The target is a flavoprotein from Streptomyces.

Target sequence: MNRRLLLGVCGSSSAQNIPALIDEAARLGWETTVVASPAAERFLPPLSVRLYTDDDWHTNPHPLHLALPEDSDAILIAPTTANTLAHCATGQTQTLLAAIVLGSEHVHFWPSMNRRMWNASAVQRNADQLRTDGHTILTPDATDTLTDPDRSTGVGPIPGTALHQLHTSLASRQPNTPANLTPPL

Starting binder sequence: SLEEDKEELTKYLMKEYGFTRKDAEEIVELMIKYKGVKTKEEFFEALDELNKPLDIFAFLYKHR

Structure prediction before any mutation:
Amino acid sequence: MNRRLLLGVCGSSSAQNIPALIDEAARLGWETTVVASPAAERFLPPLSVRLYTDDDWHTNPHPLHLALPEDSDAILIAPTTANTLAHCATGQTQTLLAAIVLGSEHVHFWPSMNRRMWNASAVQRNADQLRTDGHTILTPDATDTLTDPDRSTGVGPIPGTALHQLHTSLASRQPNTPANLTPPL
Amino acid sequence: SLEEDKEELTKYLMKEYGFTRKDAEEIVELMIKYKGVKTKEEFFEALDELNKPLDIFAFLYKHR
Repeated sequence: MNRRLLLGVCGSSSAQNIPALIDEAARLGWETTVVASPAAERFLPPLSVRLYTDDDWHTNPHPLHLALPEDSDAILIAPTTANTLAHCATGQTQTLLAAIVLGSEHVHFWPSMNRRMWNASAVQRNADQLRTDGHTILTPDATDTLTDPDRSTGVGPIPGTALHQLHTSLASRQPNTPANLTPPL
Repeated sequence: SLEEDKEELTKYLMKEYGFTRKDAEEIVELMIKYKGVKTKEEFFEALDELNKPLDIFAFLYKHR
């Protein structure tokens, strides 16, 4: 059984490396669908998986911002920029990705920003708001989920750890999911 | 020497990025081989250009 990952991609040069994340997700049993923000499109190489953009959102007669998350088992935003945190924390819906987050109960955010930007009070306020809204901000330490703010960084964990955290989160929230679907080591 | 510094660089990658020791050791060796790193200072300069876990992971993944 393959788990379905909805992967939101933000405008960062790291987006050029999304194929490596997709391949690791596939190795760990995830089928990936990508949503790219407008700012991400220029960084994305050709993908081997289905890609949706804001052009698709505006031309599709069906509400993709509802359909895409409904057809997924987990939602990961990677890389997550300070701009995306701000838009999602304030409930904006000007992009497909932001609309998906607003309509979703639990999204995992994978931060990718330098420590000075991360430590800005506005960024921390937006991250805290997303946690309050029921979302997760991924950290490098999978066993310490933000009980120590000084250990929080603007850089999420390596891909395998991030995907394992998603799998663990999904298993705990969906008791009908077989326990033996943990990613292979 | 760079050999003496490899353990320090490995531990840095493990601490700051969360890599396993095996992957961190491999990243150090790959930076020497493909980035031409010869000193600790050159390592941090090259690392600063990669700087994010997805980019470092993609570098490791590409050269495996």

Every structure and every outcome that follows is a computational prediction about the binding interface, not a measurement.

## Round 1: Positions 19 and 54

We begin with F19→L and L54→M, and this variant is predicted to be a weaker binder than the incumbent, our starting design. The binder's F19 sits in a loop against target I158, while L54, in its fourth helix, meets target S14, N17 and W110. Both replacements stay hydrophobic, yet the variant has no reliable placement on the target. Shape may matter here, though we cannot blame either mutation alone.

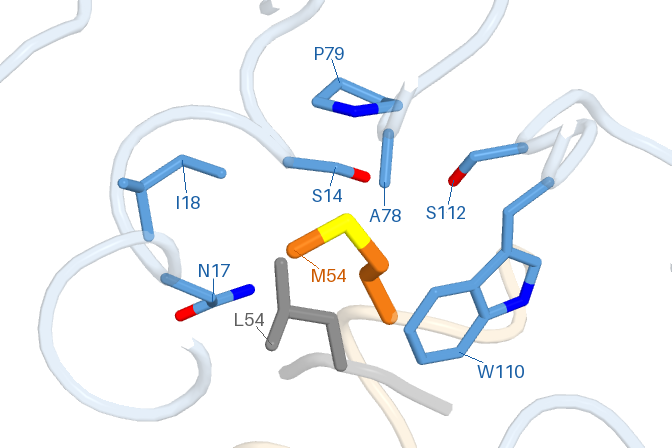
L54→M near target S14, N17 and W110, with the old side chain gray, the new one orange and target residues blue. The close-ups each come from a single predicted structure, whose polar contacts are dashed; the text follows the consensus of the predictions, so the two can differ.

## Round 2: Positions 53 and 61

Next come P53→N and Y61→K, which are predicted to be detrimental to binding. Both lie in the fourth helix. P53 rests against target V155 and I158, and Y61 touches target A20 and hydrogen-bonds to target D23. The variant's position is uncertain. Giving up proline's rigid, nonpolar ring could be costly, but the tyrosine goes at the same time. We keep the starting design.

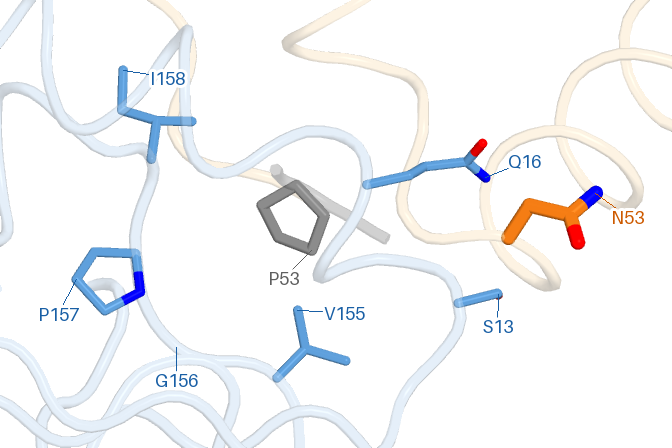
P53→N, overlaid on the earlier pose, near target V155 and I158.

## Round 3: Position 52

With K52→Q, the binder likely ranks far above the incumbent. In the loop before the fourth helix, lysine simply lies against target S112. Glutamine keeps that contact, reaches target M113 and hydrogen-bonds to its backbone. The pose shifts too: the binder's P53 trades target V155 for G154, and its L54 leaves target S14.

A neutral amide is well suited to pairing with exposed backbone, which plausibly explains the gain. We carry Q52 forward.

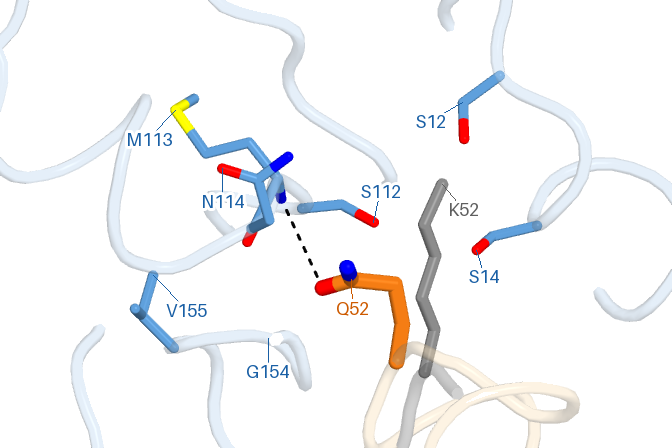
K52→Q beside target S112, M113 and N114.

## Round 4: Positions 17 and 52

With Y17→D and Q52→Y in place, predicted binding falls sharply. The binder's Y17, in its first helix, leans on target T153, and aspartate replaces that broad ring with a short, charged group. Meanwhile, tyrosine at 52 removes the amide that bonds to target M113. Either could hurt, and no dependable complex emerges to tell us which. The incumbent stays.

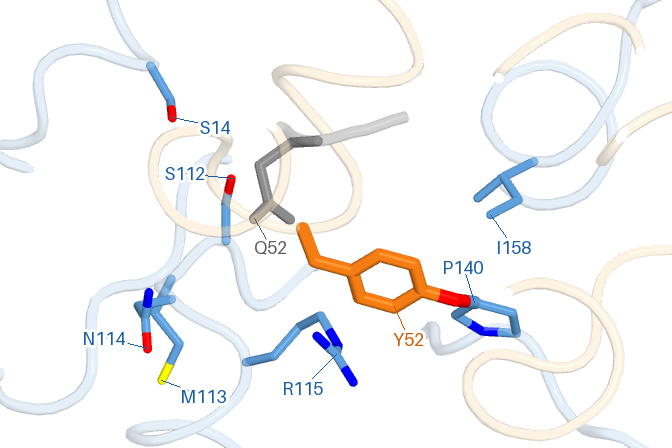
Q52→Y near target S112, M113 and N114.

## Round 5: Position 19

The computed outcome of F19→Y is a large loss in engagement of the target. All we add is a hydroxyl, and the ring still meets target I158, now touching P140 as well. But the binder moves. Its P53 leaves target G154 and I158 for V155, and its Y61 loses the bond to target D23. New contacts, including a hydrogen bond from Q52 to target S112, evidently do not compensate.

Perhaps this nonpolar spot cannot take the hydroxyl without displacing the binder. We keep phenylalanine.

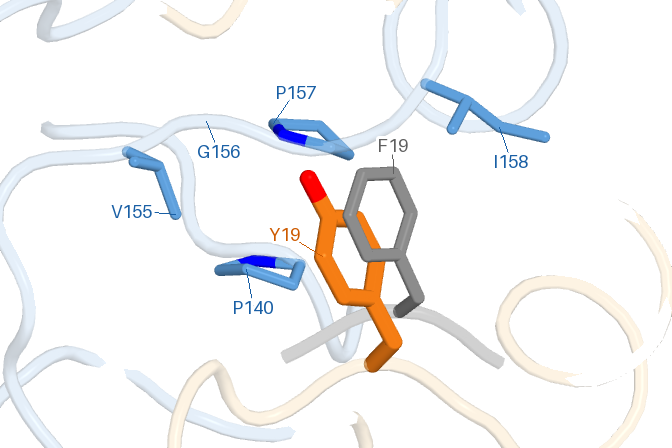
F19→Y near target P140 and I158, with the old binder overlaid on the new pose.

## Round 6: Positions 16 and 54

The likely effect of E16→Q and L54→R is that binding gets much weaker. In the incumbent, E16 in the first helix touches target L146, and L54 lies against target N17. The variant finds no convincing fit. Putting a long, charged arginine in place of a compact leucine is the more drastic change, so it is my suspect, but the pair does not prove it. Neither is kept.

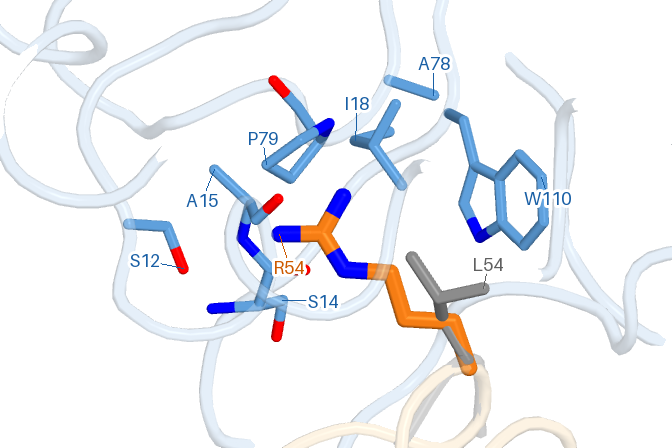
L54→R, overlaid on the earlier pose, near target S14, I18 and W110.

## Round 7: Positions 53 and 57

The variant carrying P53→Q and F57→M is predicted to bind far more weakly than the incumbent. The binder's P53 fits along target G154, G156, P157 and I158, and one helical turn later F57 covers target A20, E24 and P159. Two rings become flexible chains, and the binder can no longer be placed with confidence. Lost shape complementarity is a reasonable guess, and both rings stay.

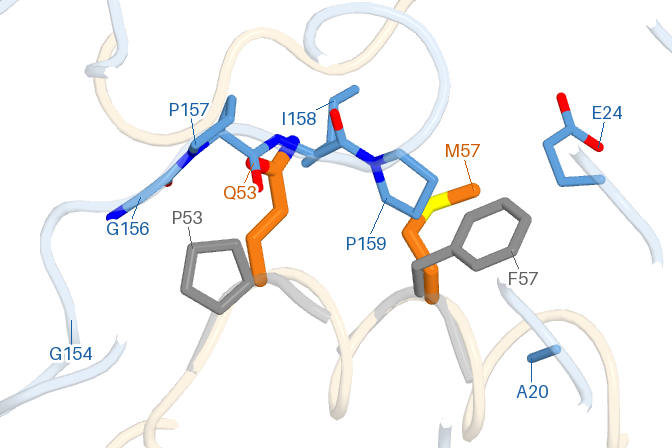
P53→Q and F57→M, overlaid on the earlier pose, near target A20, E24, I158 and P159.

## Round 8: Positions 16 and 61

For predicted binding, E16→N together with Y61→T is beneficial. The shorter, neutral asparagine exchanges a contact with target L146 for a hydrogen bond to T147. Threonine at 61 gives up the bond to target D23 and only grazes A20.

The new hydrogen bond may outweigh that loss, although the credit belongs to the pair. Both mutations enter the incumbent.

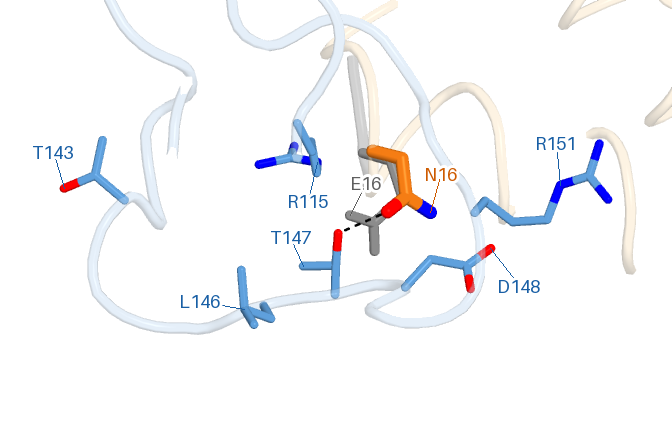
E16→N near target L146, T147 and D148.

## Round 9: Position 15

With K15→R, the binder likely ranks alongside the incumbent. Lysine, in the first helix, rests on target T147, whereas arginine only brushes target A142 and T143. The positive charge is preserved and neither forms a salt bridge with the target, so there may be little at stake in this swap. We stay with lysine.

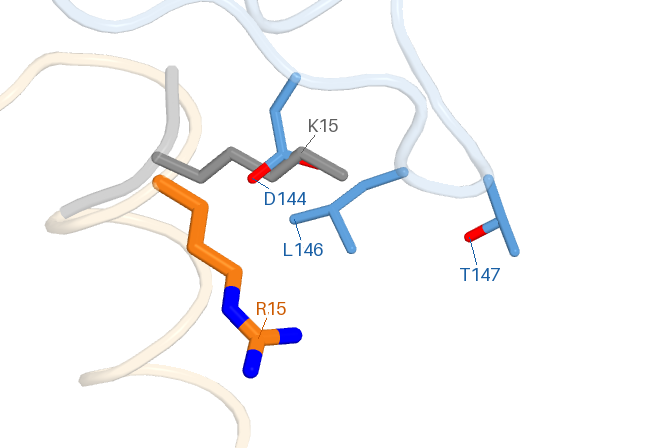
K15→R near target D144, L146 and T147.

## Round 10: Positions 57 and 61

With F57→W and T61→Y in place, modelled binding stays about level. Tryptophan keeps target A20, E24 and P159 and adds L21, while the restored tyrosine regains its hydrogen bond to target D23. Elsewhere, the binder's D48 meets target R151 and its L54 meets W110, but P53 slips off target I158.

Notice that a more extensive set of contacts need not improve the prediction. The incumbent is unchanged.

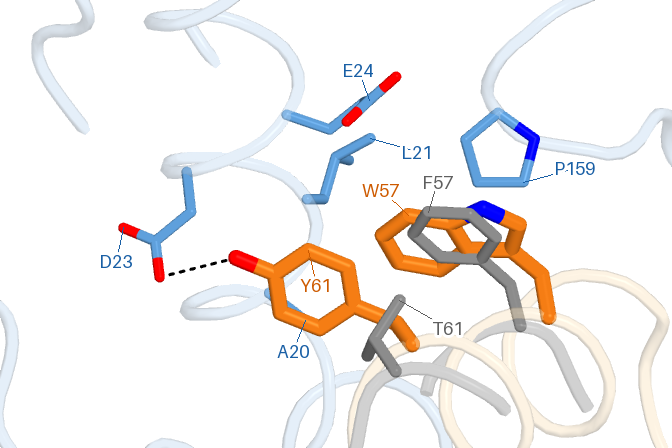
F57→W and T61→Y near target A20, L21, D23, E24 and P159.

## Round 11: Position 57

The predicted result of F57→E is a large loss, and here the mutation stands alone. We remove the ring lying over target A20 and P159 and bring a negative charge toward target E24. No trustworthy pose remains. Lost hydrophobic cover and charge repulsion probably both contribute, so F57 stays.

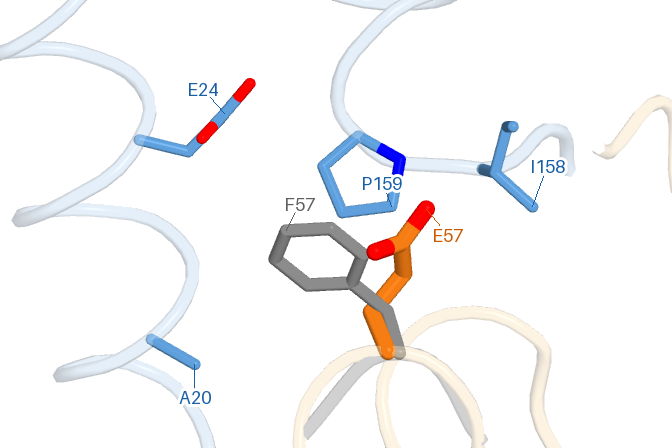
F57→E, overlaid on the earlier pose, near target A20, E24 and P159.

## Round 12: Positions 12 and 48

The likely effect of Y12→F and D48→K is that binding gets stronger. In the first helix, tyrosine only skims target D148, R151 and T153, while phenylalanine settles against R151 and S152. In the third helix, lysine forfeits aspartate's salt bridge to target R151 and makes just glancing contact with T153.

The binder's Y17 also gains: it touches target S152 and hydrogen-bonds to both the side chain and backbone of T153. Closer seating against this target loop may more than repay the lost salt bridge. We cannot separate the mutations, and we carry both forward.

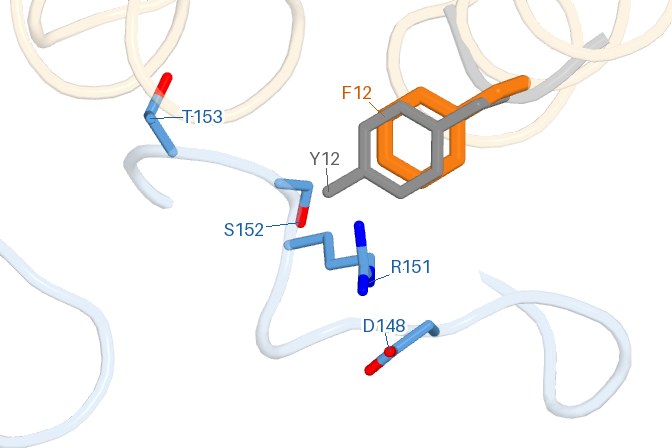
Y12→F near target R151, S152 and T153.

## Round 13: Position 52

The Q52→L variant is predicted to be a much weaker binder than the incumbent. Leucine's side chain cannot hydrogen-bond to the backbone of target M113, and in a shifted pose it ends up against target L21 and E24. The binder's F12 and Y17 both lose target S152, and Y17 loses its bond to the T153 backbone.

This suggests that glutamine helps hold the whole binder in register. We retain it.

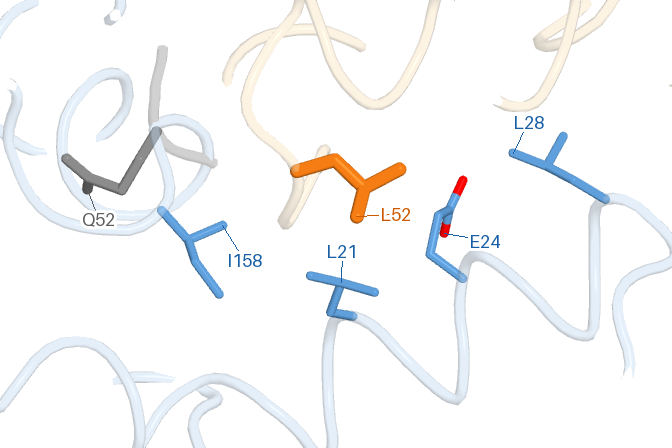
Q52→L near target L21 and E24, with the old binder overlaid on the new pose.

## Round 14: Positions 19 and 41

Together, F19→V and E41→A are predicted to be strongly detrimental. The smaller valine still touches target I158, but alanine, in the third helix, cannot replace E41's salt bridge to target R151. The pose shifts, and although the binder's N51 and P53 pick up target G154, F12 and Y17 again lose S152, along with Y17's bond to the T153 backbone. Reduced bulk, lost charge or both may be responsible. The incumbent holds.

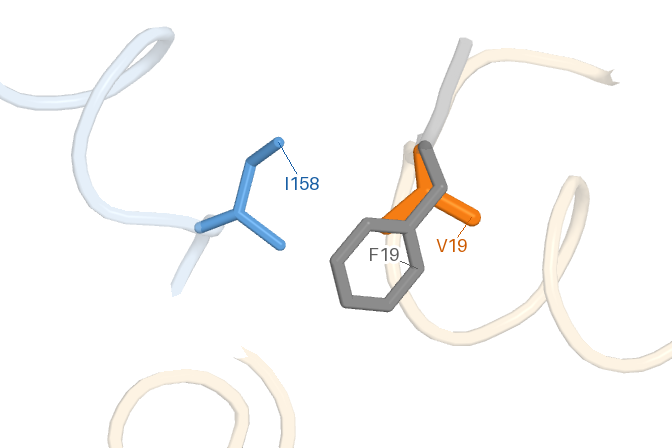
F19→V beside target I158.

## Round 15: Positions 47 and 57

With L47→N and F57→W, the binder likely ranks far below the incumbent. L47, in the third helix, lightly touches target R151 and T153, and asparagine makes no lasting contact. Tryptophan keeps target E24 and P159 but misses A20. The binder's F12 slides from target R151 and S152 to T153, and its Y17 leaves S152, despite gains for N51 and P53 nearby.

Tryptophan was tolerated in round 10, so suspicion falls on losing a leucine that may support the binder's fold. The background differs, however, so that remains an inference. We keep neither.

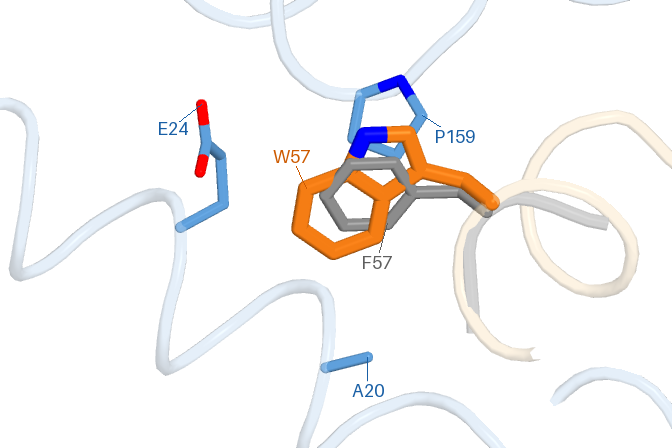
F57→W near target A20, E24 and P159.

## What this target wants

The best design comes from round 12 and carries Y12→F, E16→N, D48→K, K52→Q and Y61→T. It is predicted to bind far better than the start, with a confidently modelled interface.

Final binder sequence: SLEEDKEELTKFLMKNYGFTRKDAEEIVELMIKYKGVKTKEEFFEALKELNQPLDIFAFLTKHR

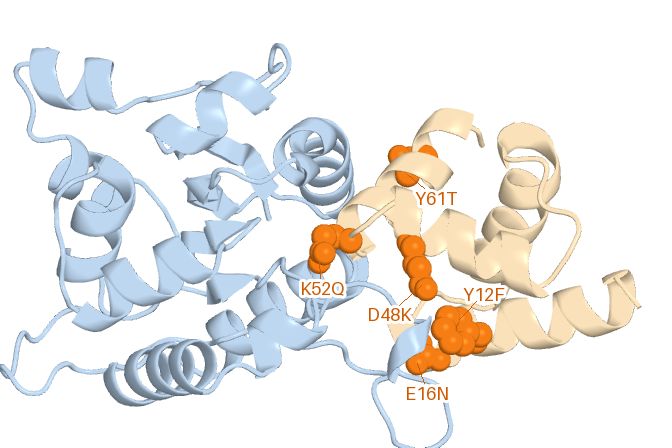
The final complex, with the target pale blue, the binder pale orange and side chains that differ from the start as orange spheres.

Most clearly, the predictions favor glutamine at binder position 52, bonded to the backbone of target M113. They favor phenylalanine at 19 against target I158, and an aromatic ring at 57 over target A20, E24 and P159. Around these, the binder's P53 and L54 supply compact nonpolar surfaces against target I158 and W110, and its D55, never varied, hydrogen-bonds to target S14 and N17.

Along target R151 to T153, the favored design uses the binder's aromatic F12, F44 and Y17, with an acidic E41 pairing with R151, though their individual contributions are not isolated. Binder positions 15 and 61 appear more forgiving.

The predictions argue against leucine or lysine at 52, a hydroxyl on the ring at 19, and an acid at 57. On the weaker evidence of paired mutations, they also discourage replacing the binder's Y17, E41, L47, P53 or L54.